The target was the ribonuclease VapC from a Betaproteobacteria bacterium, possibly a single domain of the full protein.

Target sequence: MPGELVVDSGFLIGLFDETDPLHSRCRDFLRDYRGRFLTTEAVLTEALALLSHVQQSRCLDWLGDAAQAGLLIVDREPVDFRAVEKLARKYADQPMDFADASVVLLAHRSGIREILTADRRDFAVYRISGRTRFIDILAGDQ

The site was mostly helical, with nonpolar target residues (L15, F16, L30, W62, A66, L71) among basic ones (R27, R31, R34, R58) and acidic ones (E18, D28, D65).

Starting 79-residue minibinder: MKSRRERDEEKRREIKEILEEGREALKKGEINSEQVQAAFLGLLADDSVPDEIKELIRKAKEMSDEEVIRRLEEILEEM

Backbone model:
Amino acid sequence: MPGELVVDSGFLIGLFDETDPLHSRCRDFLRDYRGRFLTTEAVLTEALALLSHVQQSRCLDWLGDAAQAGLLIVDREPVDFRAVEKLARKYADQPMDFADASVVLLAHRSGIREILTADRRDFAVYRISGRTRFIDILAGDQ
Amino acid sequence: MKSRRERDEEKRREIKEILEEGREALKKGEINSEQVQAAFLGLLADDSVPDEIKELIRKAKEMSDEEVIRRLEEILEEM
Repeated sequence: MPGELVVDSGFLIGLFDETDPLHSRCRDFLRDYRGRFLTTEAVLTEALALLSHVQQSRCLDWLGDAAQAGLLIVDREPVDFRAVEKLARKYADQPMDFADASVVLLAHRSGIREILTADRRDFAVYRISGRTRFIDILAGDQ
Repeated sequence: MKSRRERDEEKRREIKEILEEGREALKKGEINSEQVQAAFLGLLADDSVPDEIKELIRKAKEMSDEEVIRRLEEILEEM
């Protein structure tokens, strides 16, 4: 298990929405993982917008718990909007939303390639820099 | 296809196993009370975990190892 990994909105949605096909996998992953989670405000905004009010409350409580335990790192770097635009153009055939772009840029800046995502096809195509690939952590549980 | 009762029993058993492992780790000194919240972060995401257990996990850093062990033993006896 890596000491740090990047989290996209699909993982958070899967964790807090019991009807999500990945729910059990997300829950089971957390049972054993002891490392840190890196994410962006764009990811958090997207995930919370797609959850019900009850699910949002539970997600926010858990994010607070993770932060209090020292296990949550939310990227604080200013958004590089030109870099986001370049990524969106590069991946026009696999449309990249703002949260996806924020994850790619976070991985590039941090050097962390391990990702918790529900968008396995998209993140299999995206590159962190040059030929550097993401490592899909939940795929190993299949 | 499992019934609701079977799923509830399986979840309760899983929670109990996690708490037992944490209690033993505390007794052996493998973790201390300040590390309990991080060790049980997965339980804090689980809606089926009773609030009493979640509150213990969140407050453990303000308690001694012995107090946390005692509270876990009380909870485990009732499960």

All structures and outcomes here were computed, and none was tested by experiment. Each candidate was made from and compared with the template, the best design up to that point. Mutations always refer to the binder.

## Candidate 1: Q37M, L44W, D47R

Binder Q37 hydrogen-bonded to target D65 and Q68, L44 packed on target D65, and loop residue D47 lay against target R58. The calculation disfavored the combination. W44 gained a hydrogen bond to target D65, but M37 only grazed the surface and R47 put a positive charge beside target R58. Lost polar contacts and repulsion may have outweighed the gain.

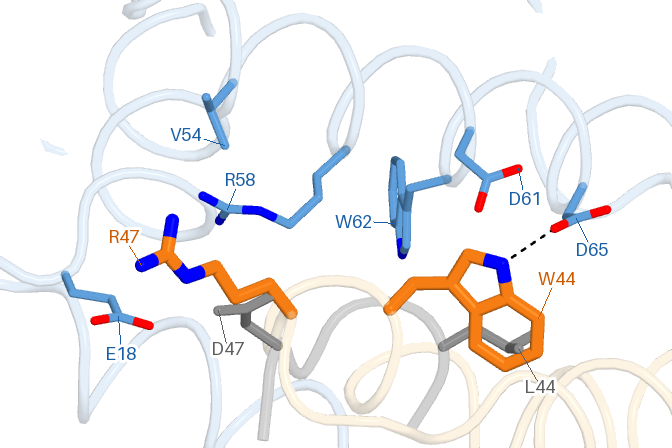
L44W and D47R near target R58, W62 and D65, with old side chains gray, new ones orange and target residues blue. In every panel, a dashed line is a polar contact in that particular model; some don't hold up in repeat predictions, and the text doesn't count them.

## Candidate 2: A39P, L44F

In helix 2 of the binder, A39 brushed target R34 and L44 rested on target D65. This pair was strongly disfavored, and no reliable complex emerged. Proline inside a helix breaks backbone hydrogen bonding, a plausible cause, although F44 may have contributed.

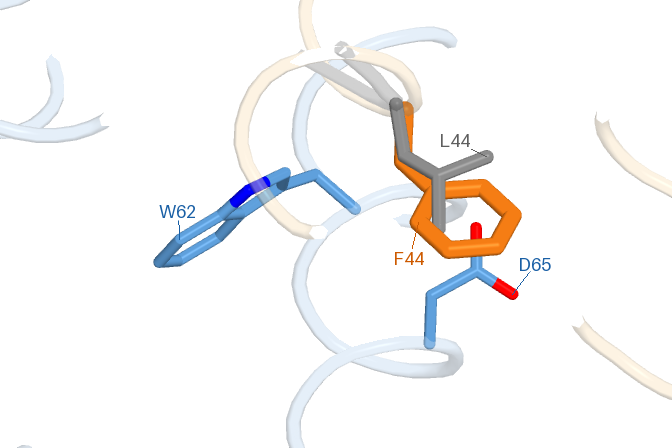
L44F with target W62 and D65.

## Candidate 3: Q37F

Phenylalanine alone replaced the binder glutamine that hydrogen-bonded to target D65 and Q68. The calculation came down heavily against it and could not place the binder with confidence. A large aromatic ring probably suited this polar edge poorly.

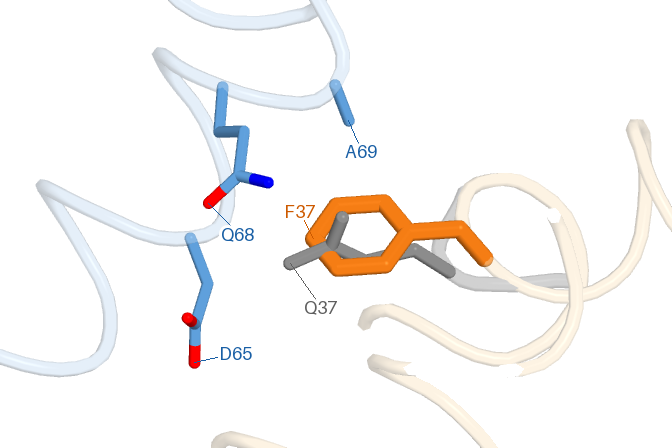
Q37F with target D65, Q68 and A69.

## Candidate 4: A39E

Binder A39, in faint contact with target R34, became glutamate. The calculation was indifferent, so the template stayed. E39 packed on that arginine and formed a salt bridge with it, but an exposed ion pair may barely repay the cost of shedding water.

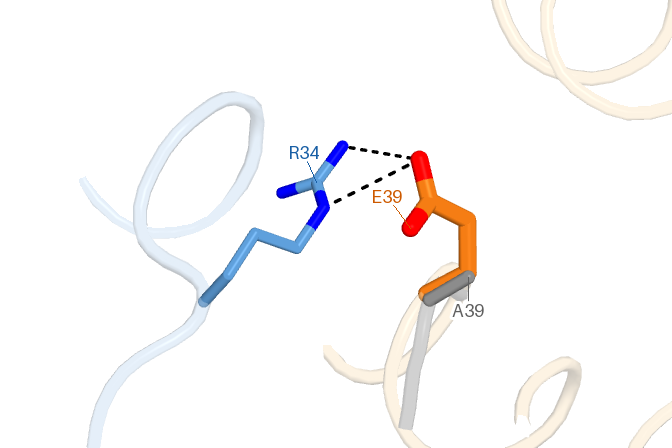
A39E beside target R34.

## Candidate 5: A38K, G42I

Binder A38 packed on target L71, while G42 hardly reached target L30. The pair was neither favored nor disfavored, and was not kept. I42 filled space against target R27, L30 and R31, and K38 lay on target R34 and L71. Placing lysine near an arginine may have cancelled a packing gain.

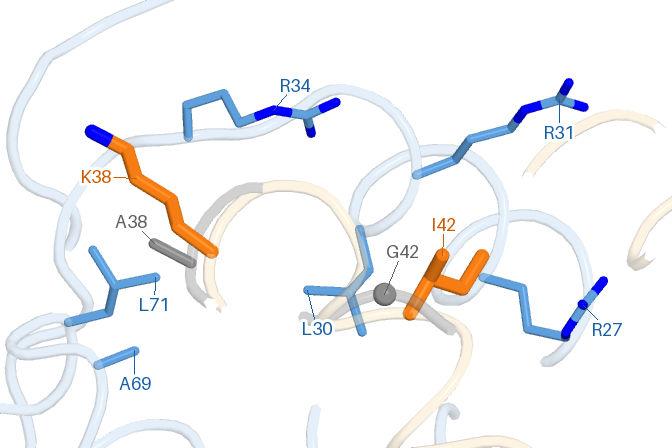
A38K and G42I with target R27, L30, R31, R34 and L71.

## Candidate 6: L44K, R58N, K61Q

Binder L44 and R58 both packed on target D65, the arginine also forming a salt bridge, and binder K61 skimmed target Q68. Strongly disfavored by the calculation, this candidate had no dependable binding pose. Dismantling the contacts around target D65 was a likely reason, though no mutation was tested separately.

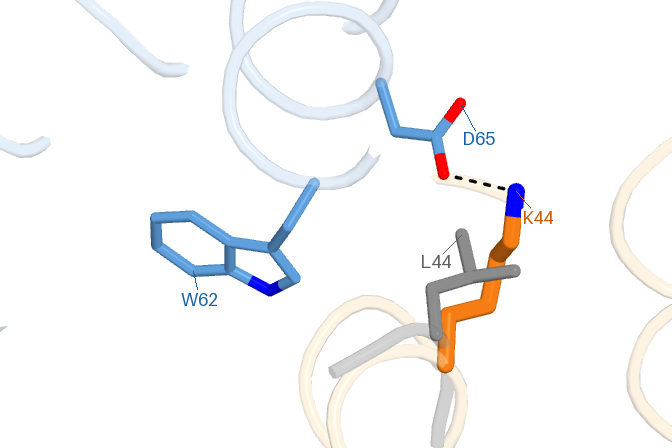
L44K with target W62 and D65.

## Candidate 7: I18D, Q37H, K61L

Binder I18 packed on target R31, Q37 hydrogen-bonded to target D65 and Q68, and K61 just reached target Q68. The set was disfavored. D18 paired with target R31 and L61 packed on target D65, while H37 merely brushed target L71. The new contacts apparently did not make up for the packing and hydrogen bonds given up.

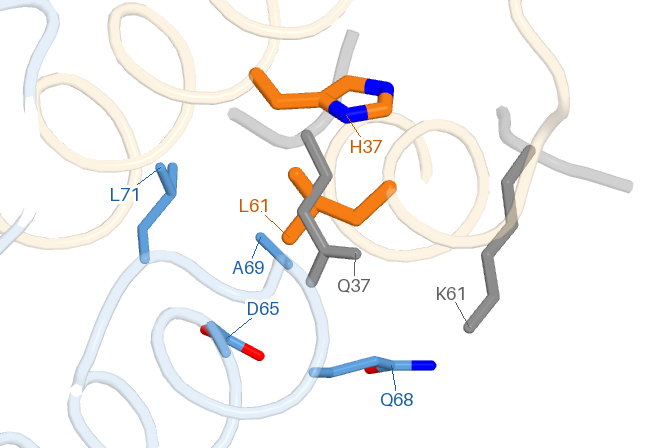
Q37H and K61L with target D65, Q68 and L71.

## Candidate 8: G42L

Binder G42, with no side chain, scarcely touched target L30. The calculation favored leucine here, and this became the template. L42 packed on target L30 and against R27 and R31, whose long aliphatic stems suit a nonpolar neighbor. Filling that gap probably helped, as may leucine's greater preference for helices.

Binder K11, E14 and E21 also gained salt bridges to target E18, R27 and R31, respectively, while Q37 lost hold of target Q68. The same bridges had appeared in candidate 5 without a net benefit.

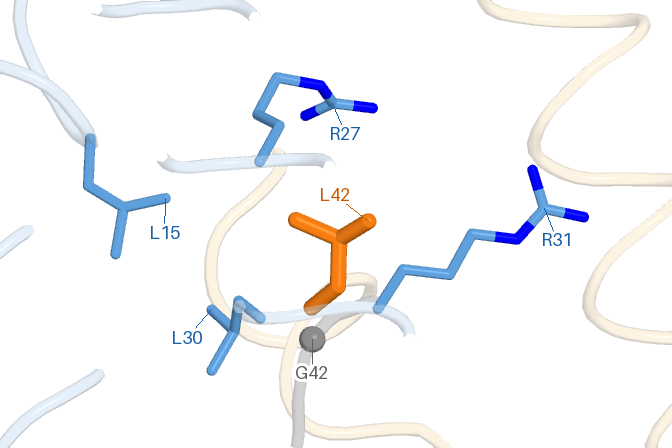
G42L with target L15, R27, L30 and R31.

## Candidate 9: L41A

Binder L41 packed among target L30, W62 and A66, with a backbone hydrogen bond to W62. Trimming it to alanine was heavily disfavored and left no credible complex. Alanine has the same backbone groups, so the result pointed to the leucine side chain as a hydrophobic anchor.

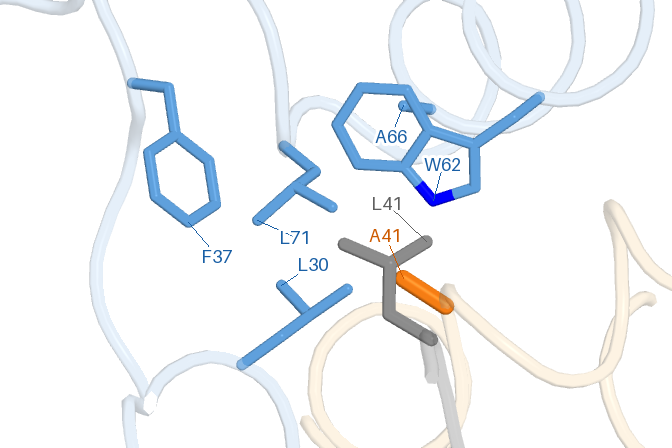
L41A with target L30, F37, W62, A66 and L71.

## Candidate 10: E14Y

Binder E14, in helix 1, formed a salt bridge with target R27 but also sat near the like-charged target D28. The calculation strongly disfavored tyrosine. Y14 packed on target R27 without pairing with its charge, and binder D46 lost its own bridge to that arginine, while L41 slipped off target L30. This suggested that the arginine needed acidic partners more than extra packing.

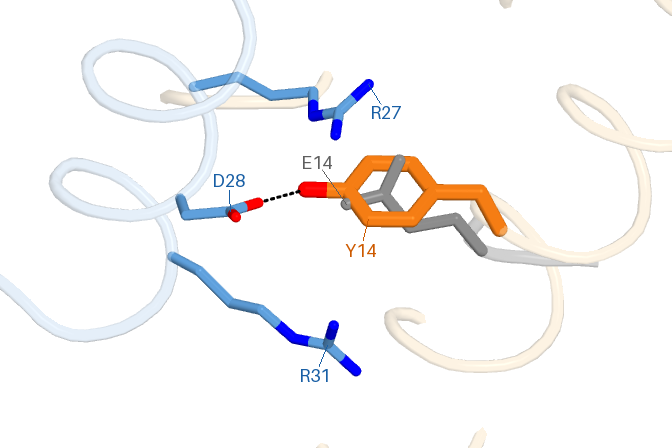
E14Y with target R27, D28 and R31.

## Candidate 11: Q37P, D47W, E73D

By now binder Q37 only packed on target A69, D47 packed and formed a salt bridge with target R58, and E73 had no stable target contact. Together the mutations were favored, and all were carried forward. W47 lay on target R58, an arrangement that can provide cation–π attraction. P37 touched target A69 lightly, D73 stayed off the interface, and binder L41 extended its packing to target F37 and L71. The tryptophan or the better-seated anchor could explain the gain, but no mutation could be credited individually.

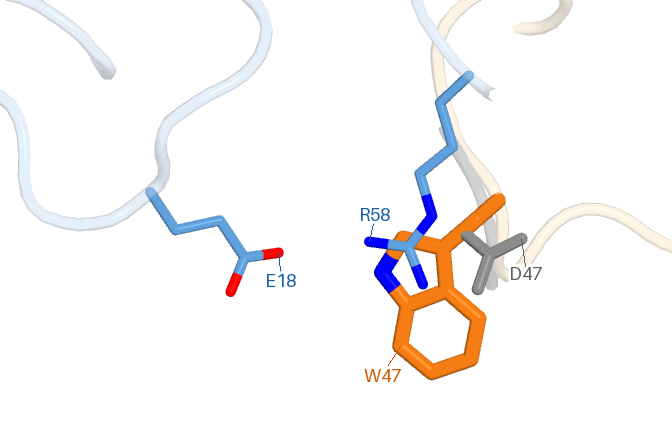
D47W with target E18 and R58.

## Candidate 12: A39E

Glutamate again replaced binder A39, which in this template grazed target R31 and R34. The calculation showed no real preference, and alanine remained. E39 bridged to target R34, and binder E14 gained a bridge to target R31. As before, extra surface ion pairs seemed to be worth little.

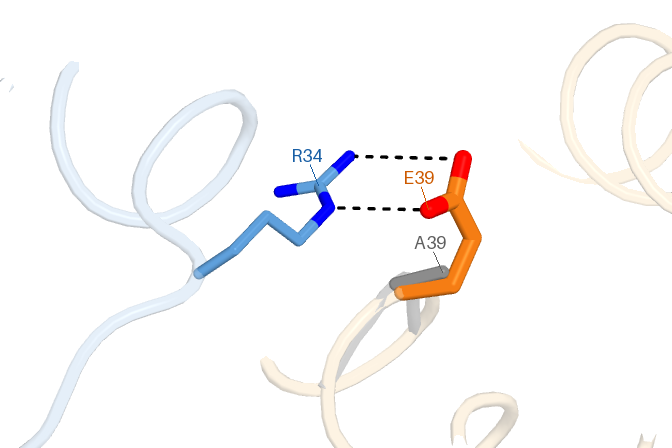
A39E with target R34.

## Candidate 13: A39Y, L44I, A45F

Binder A39 brushed target R31 and R34, L44 packed on target D65, and A45 nestled against target L15, F16 and W62. The trio was sharply disfavored. Y39 packed on target R34, I44 kept only slight contact, and F45 reached target R27 while leaving W62. The binder shifted, losing the packing of I18 on target R31 and L41 on target L30. A ring too large for the alanine's space may have pushed it aside.

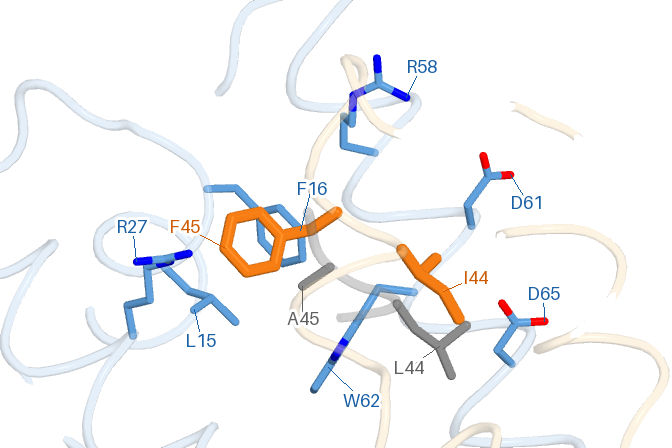
A45F and L44I with target L15, F16, R27, W62 and D65.

## Candidate 14: L41F, L42Y, R58L

Binder L41 occupied the pocket around target W62, L42 packed on target R27, L30 and R31, and binder R58 paired with target D65. The calculation strongly disfavored the changes and found no convincing pose. Adjacent aromatic rings may have overfilled the interface, and leucine could not maintain the salt bridge.

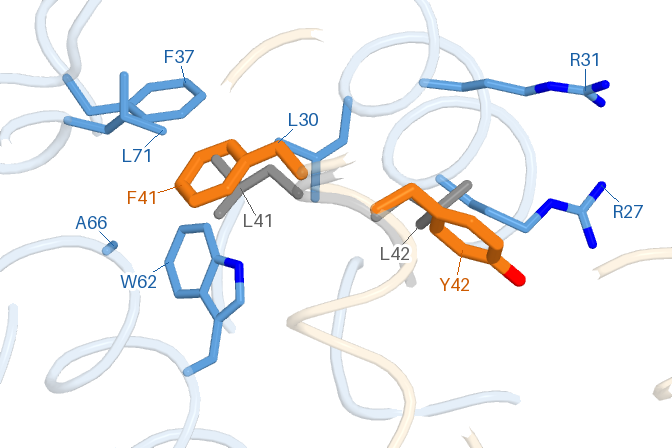
L41F and L42Y with target R27, L30, R31, F37 and W62.

## Candidate 15: E14R, A38E, A45F

Binder E14 bridged to target R27, A38 packed on target L71, and A45 met target L15, F16 and W62. This set was heavily disfavored, with no trustworthy placement of the binder. Each mutation offered a possible cause: R14 would face another arginine, E38 would put charge against a leucine, and F45 would crowd a tight space.

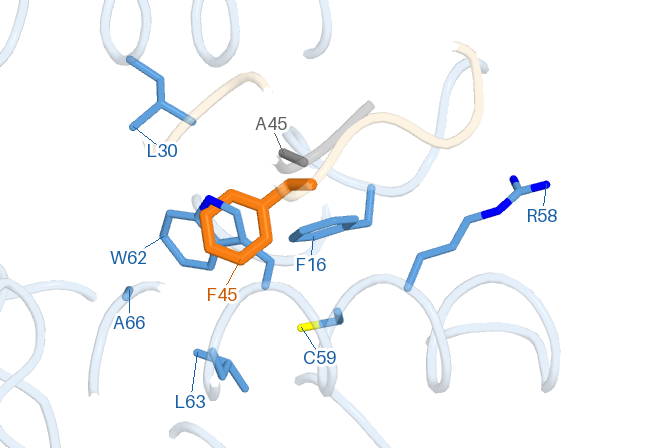
A45F near target F16, L30 and W62, with the variant laid onto the template's pose.

## Candidate 16: A39G, L42I

Binder A39 lightly touched target R31 and R34, and L42 packed on target R27, L30 and R31. The calculation disfavored the pair. I42 kept the same partners and G39 still grazed target R34, but binder L41 lost contact with target F37. Glycine and the β-branched isoleucine both suit helices less well than the residues they replaced, which may have unsettled the anchor.

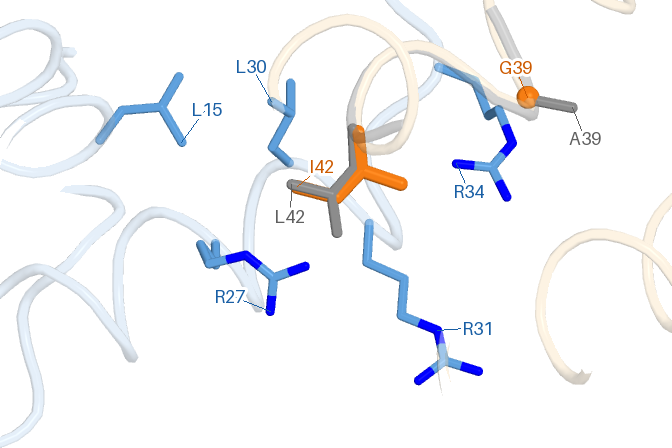
L42I and A39G with target R27, L30, R31 and R34.

## Candidate 17: L41I

Binder L41, packed on target L30, F37, W62, A66 and L71, was exchanged for its isomer. Isoleucine was disfavored. It retained the backbone hydrogen bond and most of the packing but no longer reached target F37, suggesting that the pocket selected for shape as well as hydrophobicity.

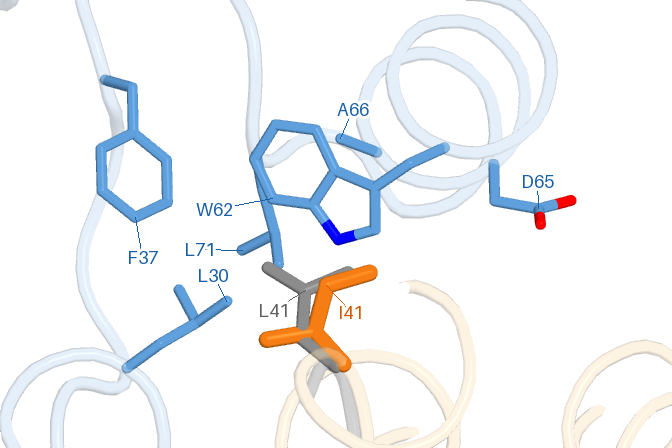
L41I with target L30, F37, W62, A66 and L71.

## Candidate 18: L42E

Binder L42 lay across target R27, L30 and R31. Glutamate in its place was disfavored by the calculation. E42 kept those contacts and bridged to target R27, but binder E14 lost its bridge to the same residue. The mutation thus seemed to trade one ion pair for another while bringing charge near target L30 and the acidic D28.

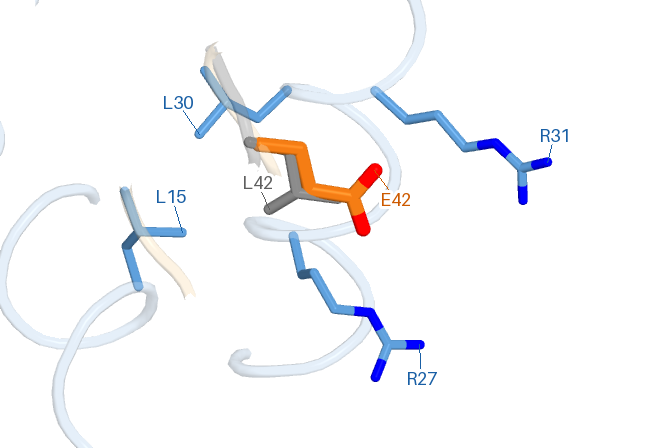
L42E with target R27, L30 and R31.

## Candidate 19: D8E, A39Q

Binder D8 had no lasting target contact, and A39 only skimmed target R31 and R34. The calculation favored this pair, and both were kept. Q39 hydrogen-bonded to target R34, while E8 stayed clear of the target. A neutral partner may have suited that arginine better than glutamate did, though E8 could also have helped by stabilizing helix 1.

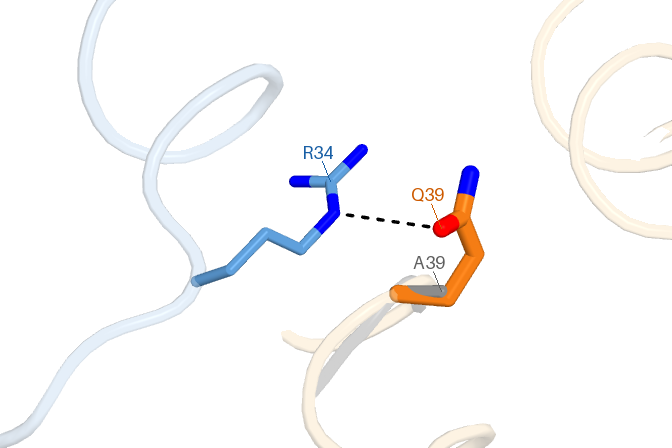
A39Q with target R34.

## The final design

Candidate 19 was the best overall, carrying D8E, Q37P, A39Q, G42L, D47W and E73D. It was strongly favored over the starting design, and its interface was predicted with confidence.

Final sequence: MKSRREREEEKRREIKEILEEGREALKKGEINSEQVPAQFLLLLADWSVPDEIKELIRKAKEMSDEEVIRRLDEILEEM

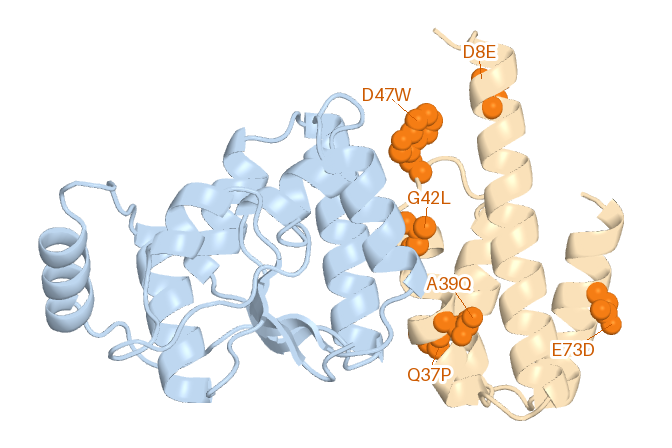
The whole final complex, with the target pale blue, the binder pale orange and side chains that differ from the start as orange spheres.

## What the target wanted

The predictions favored a closely fitted nonpolar face on binder helix 2. Leucine at 41 anchored it in the pocket of target L30, F37, W62, A66 and L71, and leucine at 42 covered target L30 and the neighboring arginine stems. Alanines at 38 and 45 and leucine at 44 completed the face, although replacements there were tried only in combinations.

Around this core, the predictions favored keeping binder E14 opposite target R27. The final model also paired binder D46 with target R27, E17 and E21 with target R31, K11 with target E18, and binder R58 with target D65. Binder Q39 beside target R34, P37 beside target A69, and W47, which packed on target R58 and hydrogen-bonded to E18, all arrived in favored combinations.

The clearest things to avoid were shrinking or reshaping binder L41, putting an acid at 42, and placing an aromatic ring at 14 or 37. Phenylalanine at 45 and proline at 39 appeared only in strongly disfavored combinations. An added salt bridge did not by itself improve the predicted binding.